The target is a PqqD family protein from Vagococcus.

Target sequence: MTTDDAQFLERVYKLSDNLHYDVAANQVTVYKSQNHWLQKLFRKLHVNIPEETKVMLDEYGSFVFQQIDGKKTVKEIGALLAQEQEEAAVHLYERLIIYLHHLETEENWLILVANPARQEHRSH

Starting nanobody, numbered sequentially along the chain: QVQLVESGGGLVQPGGSLRLSCVASGFTLDFSEVNWFRQAPGKEREFVAGVMIARNYTYYADSVKGRFTVSRDDAKNTVYLQMNSLKPEDTGVYYCKRGSLFYAQSLWGQGTQVTVSS

Co-folded model of the target and the binder:
């Protein structure tokens, strides 16, 4: 566990305000928009073009996603995940850090609401 | 496009060794998990071993721990499964699977046959 990893565990995230997703049978599906102005034009012309790409999360990803509430730290989410899965604890927090970092930086599904280690206001 | 190709299977005597290769193309390694599975005739596909690429963490089924080793060569975009002290119960088709951590979507290779027989 690196110093950067330990600091990451203290972060608090919330879901992006415009995130479109479903939860069915405890499985999360996130809908990524393909909202080009051209696609909106084709919809007005009643051309059948897919509007959204589906991203399905697995059991663990779905559980973690549902714990993101703007209040729990990453560490607290990890503790809940560990209670669900006996063998999940090996490298659990590192897996969680990699996942949430990806959701924040590559998917833009998360908004950072607290980062006590840096003692900064919102960086964006 | 993303593809996985396994190779290195074959016929080997009990106690022997094989090294399987899983060559990947068209995907980003830093978020991927690459896992090996095997399927014996008439049985369900079972997990064997894998690696979480970003941290190089490897993990193994109990039945192969201490005998099998996962490694990789990033320059060749390849994940290896070194299988030592092979037993007849290791016989099956071995598949590599690429997934993204905690996502449901995955990609499978076509498999390579491993037969351990005297």
């Amino acid at each position: 566990m690196t110093t950067d990893d330990a600091q990451f565990l203290e972060r608090v995230y919330k879901l992006s305000d415009n995130l479109h997703y479903d939860v069915a049978a405890n499985q999360v599906t996130v809908y990524k928009s393909q909202n080009h102005w051209l696609q909106k034009l084709f919809r007005k012309l009643h051309v059948n073009i897919p509007e959204e790409t589906k991203v399905m999360l697995d059991e663990y990803g779905s559980f973690v996603f549902q714990q993101i509430d703007g209040k729990k730290t990453v560490k607290e989410i990890g503790a809940l995940l560990a209670q669900e899965q006996e063998e999940a604890a090996v490298h659990l927090y590192e897996r969680l850090i990699i996942y949430l970092h990806h959701l924040e930086t590559e998917e833009n599904w998360l908004i950072l609401v607290a980062n006590p280690a840096r003692q900064e206001h919102r960086s964006h | 496009q993303v593809q996985l190709v396994e190779s290195g299977g074959g016929l080997v005597q009990p106690g022997g060794s094989l090294r399987l290769s899983c060559v990947a193309s068209g995907f980003t390694l830093d978020f991927s998990e690459v896992n090996w599975f095997r399927q014996a005739p008439g049985k369900e596909r079972e997990f064997v071993a894998g690696v979480m690429i970003a941290r190089n963490y490897t993990y193994y089924a109990d039945s192969v721990k201490g005998r099998f080793t996962v490694s990789r060569d990033d320059a060749k975009n390849t994940v290896y499964l070194q299988m030592n002290s092979l037993k007849p119960e290791d016989t099956g088709v071995y598949y590599c699977k690429r997934g993204s951590l905690f996502y449901a979507q995955s990609l499978w290779g076509q498999g390579t046959q491993v037969t351990v027989s005297s």

All structures and binding outcomes described here come from computation, not experiment.

## Candidate 1: G99→H, F102→G, A104→D

For predicted binding, combining G99→H, F102→G and A104→D in CDR3 is highly beneficial. Binder H99 adds a hydrogen bond to target D58, and binder D104 adds one to target Q27. Glycine gives up the phenylalanine's packing against target Y60, G61, L81 and Y99 but keeps the backbone hydrogen bond to D58. This comparison cannot divide the credit, and all three mutations enter the running best.

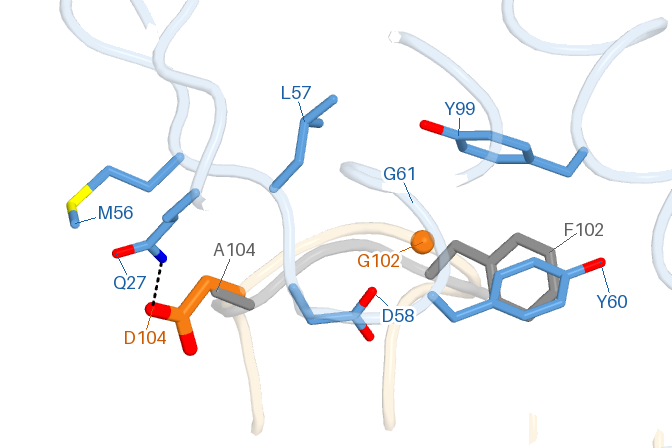
Binder F102→G and A104→D, with old side chains gray, new ones orange, and target residues including Q27, M56 and D58 blue. Each close-up shows one of several predicted models, with close polar atoms joined by dashes; only those that persist from model to model count as bonds in the text.

## Candidate 2: A54→P

With A54→P in CDR2, the binder is predicted to bind more tightly than the running best. Proline only grazes target I98, where alanine packed, but binder Y57 now reaches that residue. Proline restricts the backbone, so it may favor a useful loop shape. The mutation is carried forward.

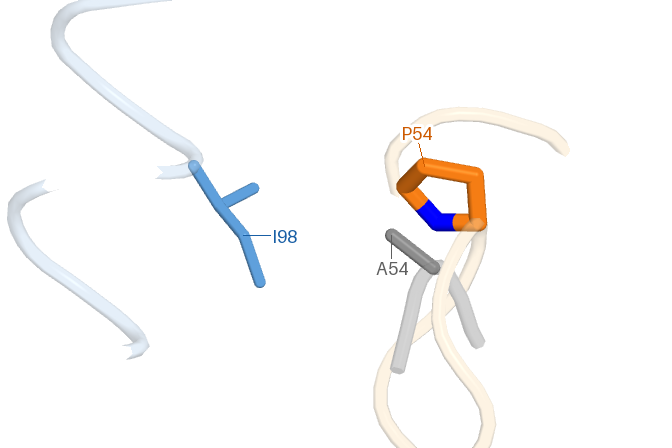
Binder A54→P beside target I98.

## Candidate 3: F31→L

Judged against the running best, the modelled hold of the CDR1 variant F31→L is neither firmer nor looser. Leucine still lies against target I98 and H102 while losing Y99, suggesting that a smaller hydrophobic side chain suffices. The binder retains F31.

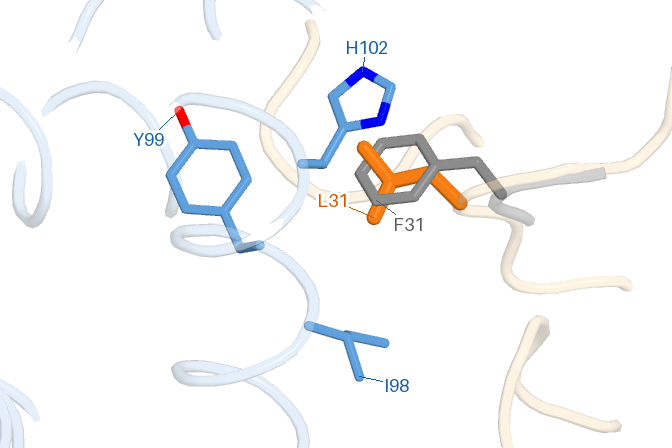
Binder F31→L with target I98, Y99 and H102.

## Candidate 4: G102→V

As a result of G102→V in CDR3, much predicted affinity is lost. Valine meets target Y99 and H102, but the backbone hydrogen bond to target D58 disappears, and binder L101 and Y103 lose some packing. Accommodating the branched side chain probably displaces the loop. Glycine stays.

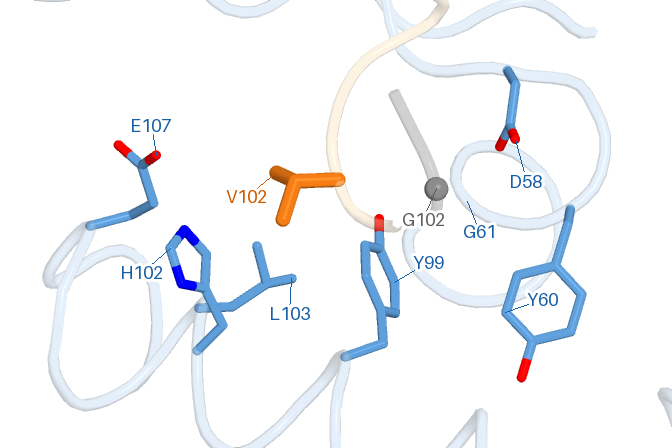
Binder G102→V near target D58, Y99 and H102.

## Candidate 5: D104→Y

If CDR3 acquires D104→Y, the complex is expected to be less stable. Tyrosine preserves the backbone hydrogen bond to target M56 and the packing along M56, L57 and D58, but not the hydrogen bond to target Q27. Either that loss or the ring's bulk could be responsible, and the mutation is dropped.

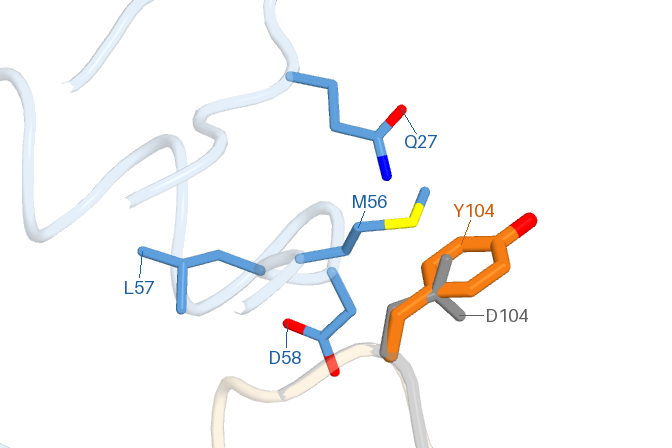
Binder D104→Y with target Q27, M56, L57 and D58.

## Candidate 6: G102→L

The binder bearing G102→L falls far short of the running best in predicted binding. Leucine settles against target V55, E107 and W109, and the backbone bond to D58 is lost. Binder L101 also leaves target Y60 and R95, consistent with a rearranged CDR3. The running best is unchanged.

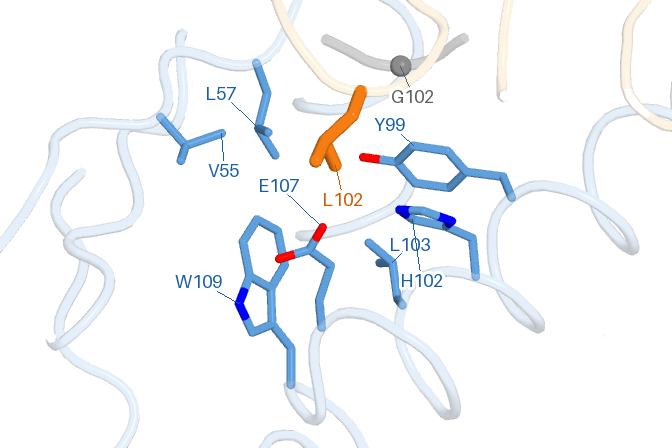
Binder G102→L near target V55, E107 and W109.

## Candidate 7: F31→Q, G102→T

Pairing F31→Q in CDR1 with G102→T in CDR3 is harmful to predicted binding. The pose shifts, with glutamine hydrogen bonding to target H102 and threonine trading the backbone bond with target D58 for one with Y99. Binder L101 loses target Y60, R95 and I98. The new contacts apparently do not compensate, and neither mutation is kept.

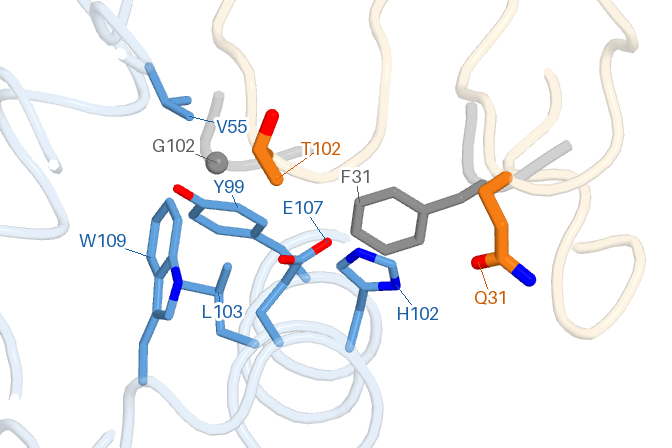
Binder G102→T and F31→Q near target Y99, H102, E107 and W109, with the old binder laid onto the new pose.

## Candidate 8: P54→V, Y103→F

With P54→V in CDR2 and Y103→F in CDR3, computed binding is far looser. Valine makes no lasting target contact. Phenylalanine packs more widely than tyrosine but lacks its hydroxyl and loses the hydrogen bonds to target H102 and E107. That is a plausible cause, although removing the proline may contribute. Both mutations are discarded.

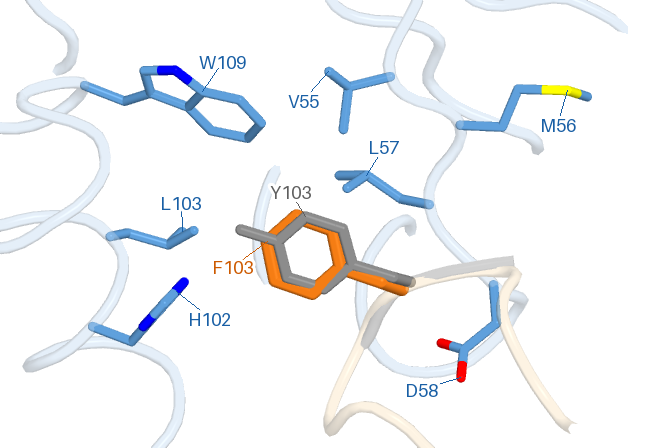
Binder Y103→F near target V55, L57, H102 and W109.

## Candidate 9: D104→A

Compared with the running best, the D104→A reversion has about the same predicted hold. Alanine keeps the backbone bond to target M56 but loses the bond to target Q27, which therefore appears dispensable. Bulk becomes the likelier explanation for the earlier tyrosine result. Binder D104 remains.

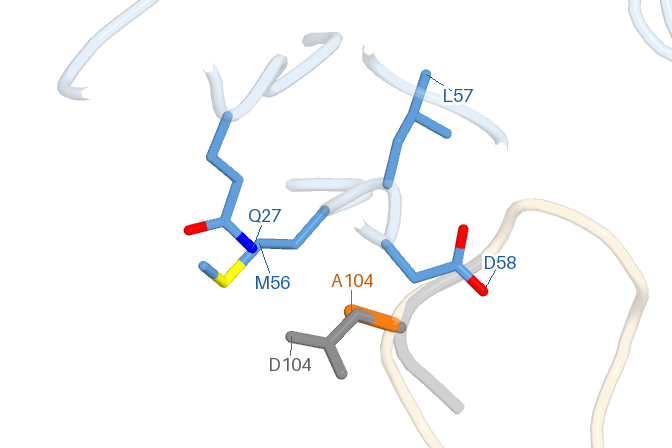
Binder D104→A with target Q27, M56, L57 and D58.

## Candidate 10: P54→G, S100→T, G102→I

Following P54→G in CDR2 with S100→T and G102→I in CDR3, predicted affinity falls sharply. No reliable pose emerges, so contacts cannot explain the result, though it echoes the other replacements of binder G102. None of these mutations is retained.

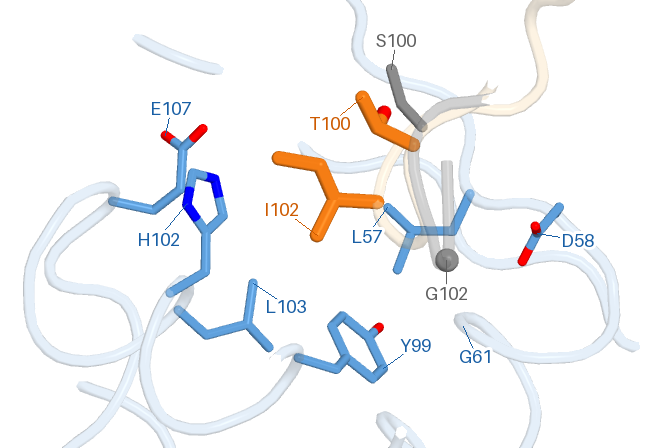
Binder G102→I and S100→T with target residues including D58, Y99 and E107.

## Candidate 11: F31→I

With F31→I in CDR1, the complex is expected to be about as stable as before. Isoleucine keeps target Y99 and H102 while giving up I98. As with leucine, partial hydrophobic coverage of this helix seems sufficient. Binder F31 stays.

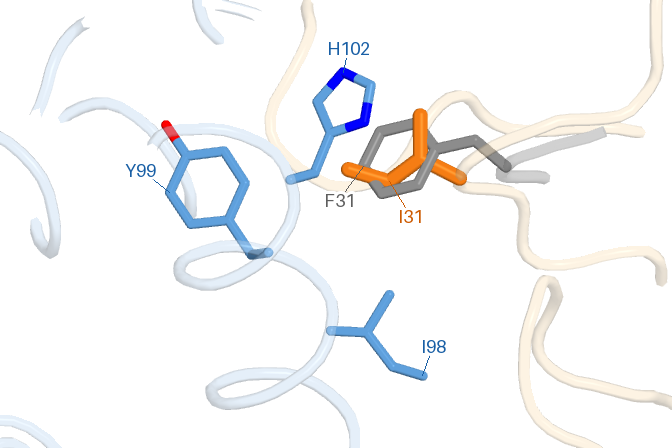
Binder F31→I with target I98, Y99 and H102.

## Candidate 12: L101→M

The binder bearing L101→M in CDR3 performs like the running best in the predictions. Leucine contacts target Y60, R95, I98 and Y99, whereas methionine keeps only I98. Binder Y103 gains packing against target Y99 and L103, which may offset the loss. The mutation is not adopted.

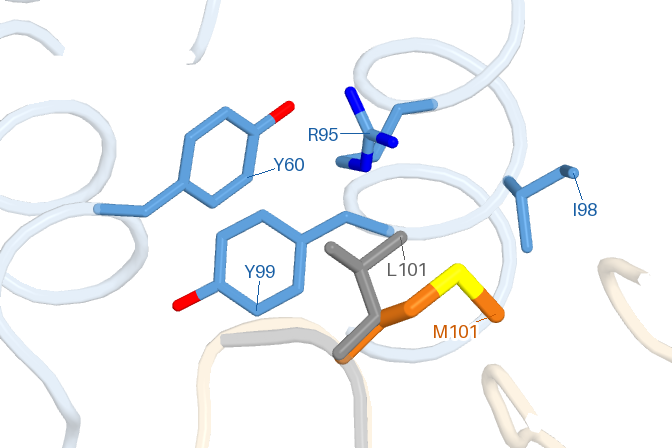
Binder L101→M with target Y60, R95, I98 and Y99.

## Candidate 13: G102→F, Y103→R, D104→S

For modelled binding, the CDR3 combination G102→F, Y103→R and D104→S is very harmful. Phenylalanine takes over the tyrosine's packing against target V55, L57 and H102, and the backbone bond to D58 is lost. Arginine forfeits the hydrogen bonds to target H102 and E107 and brings positive charge near target K32, where repulsion is plausible. Serine preserves the backbone bond to target M56. The effects cannot be separated, and the set is dropped.

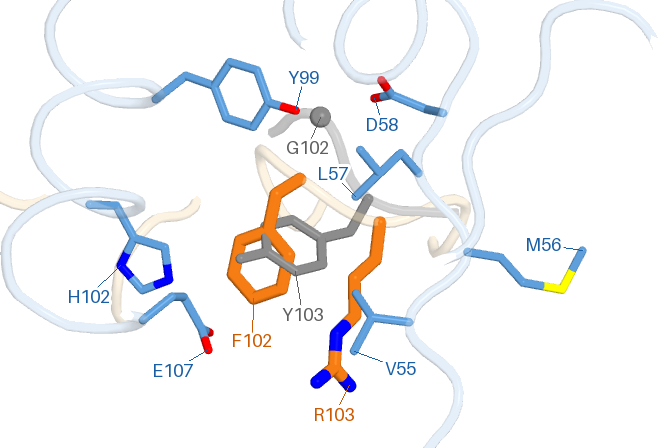
Binder Y103→R and G102→F near target V55, L57, H102 and E107.

## Candidate 14: E33→D, S100→R

With E33→D in CDR1 and S100→R in CDR3, predicted binding is tighter than for the running best. The shorter aspartate maintains the salt bridge to target R95. Whereas serine only brushed target D58, the long, positive arginine forms a salt bridge with target E107. This new pairing may account for the gain, though neither mutation is tested alone. Both are carried forward.

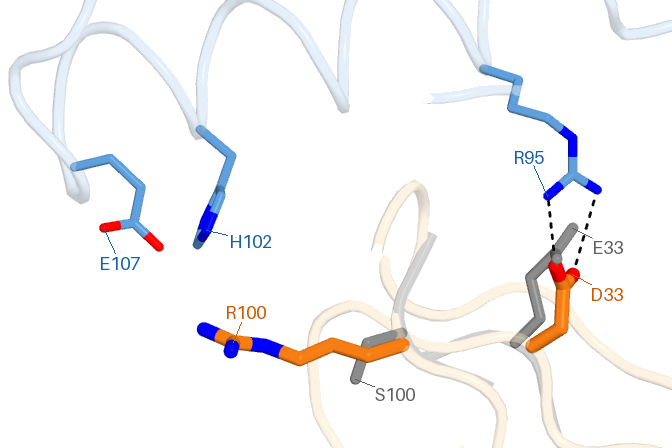
Binder S100→R and E33→D with target R95, H102 and E107.

## Candidate 15: F31→E

Against the running best, the CDR1 variant F31→E has a looser modelled hold. Glutamate makes no stable contact where phenylalanine covered target I98, Y99 and H102. CDR2 contacts also rearrange, and binder R55 loses its salt bridge to target D5. A negative charge seems poorly suited to this largely nonpolar patch, and the mutation is discarded.

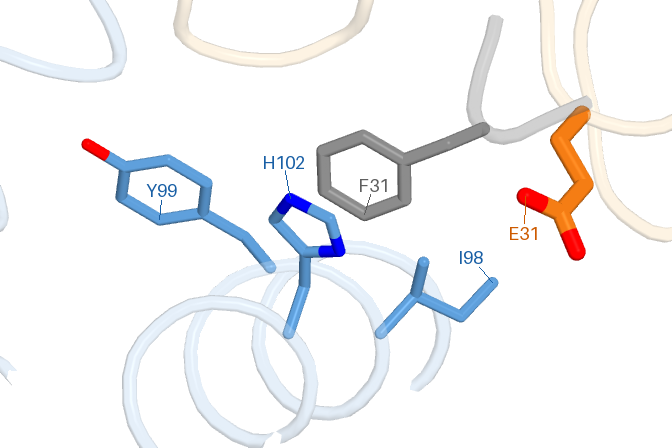
Binder F31→E with target I98, Y99 and H102.

## Candidate 16: P54→L, G102→D

As a result of P54→L in CDR2 and G102→D in CDR3, computed affinity drops steeply. The binder cannot be placed with confidence, leaving no contacts to interpret. Losing both proline and glycine may alter the loop shapes. Neither mutation is kept.

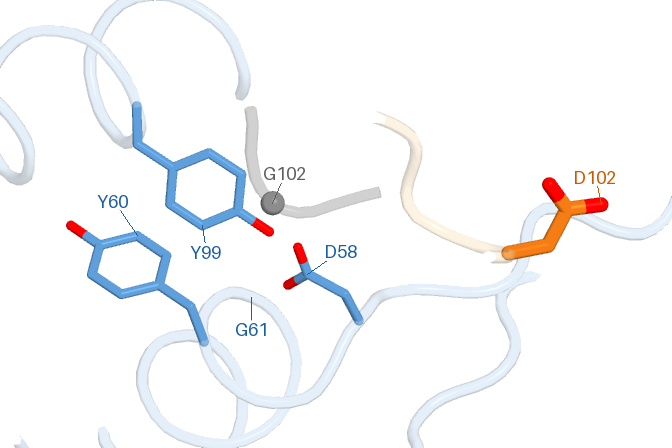
Binder G102→D near target D58, Y60, G61 and Y99, with the variant laid onto the earlier design's pose.

## Final design and interface preferences

Candidate 14 is the best overall, with a confidently modelled interface and far better predicted binding than the starting nanobody. It carries E33→D, A54→P, G99→H, S100→R, F102→G and A104→D.

Final sequence: QVQLVESGGGLVQPGGSLRLSCVASGFTLDFSDVNWFRQAPGKEREFVAGVMIPRNYTYYADSVKGRFTVSRDDAKNTVYLQMNSLKPEDTGVYYCKRHRLGYDQSLWGQGTQVTVSS

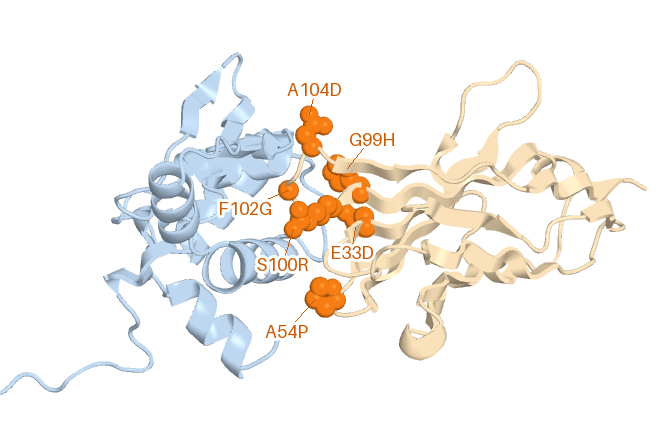
The final complex, with the target pale blue, the binder pale orange, and side chains that differ from the start as orange spheres.

The predictions favor a CDR3 whose backbone pairs with target D58 and M56 through binder positions 102 and 104. Glycine is preferred at 102, tyrosine at 103 combines packing with hydrogen bonds to target H102 and E107, and a compact aspartate or alanine serves at 104. Binder H99 and R100 add polar contacts to target D58 and E107, respectively, although neither is assessed alone.

Along the target helix spanning R95 to H102, the favored binder has a hydrophobic residue at 31, an acidic one at 33 facing target R95, and proline at 54. Binder M52, R55 and Y57, which are never varied, supply further packing and the salt bridge to target D5.

The predictions argue against replacing binder G102, placing a bulky ring at 104 or putting a negative charge at 31. Replacing binder Y103 also looks unfavorable, though that evidence comes only from combined mutations. Extra hydrophobic contact appears to be a poor trade for the hydrogen bonds made by binder G102 and Y103.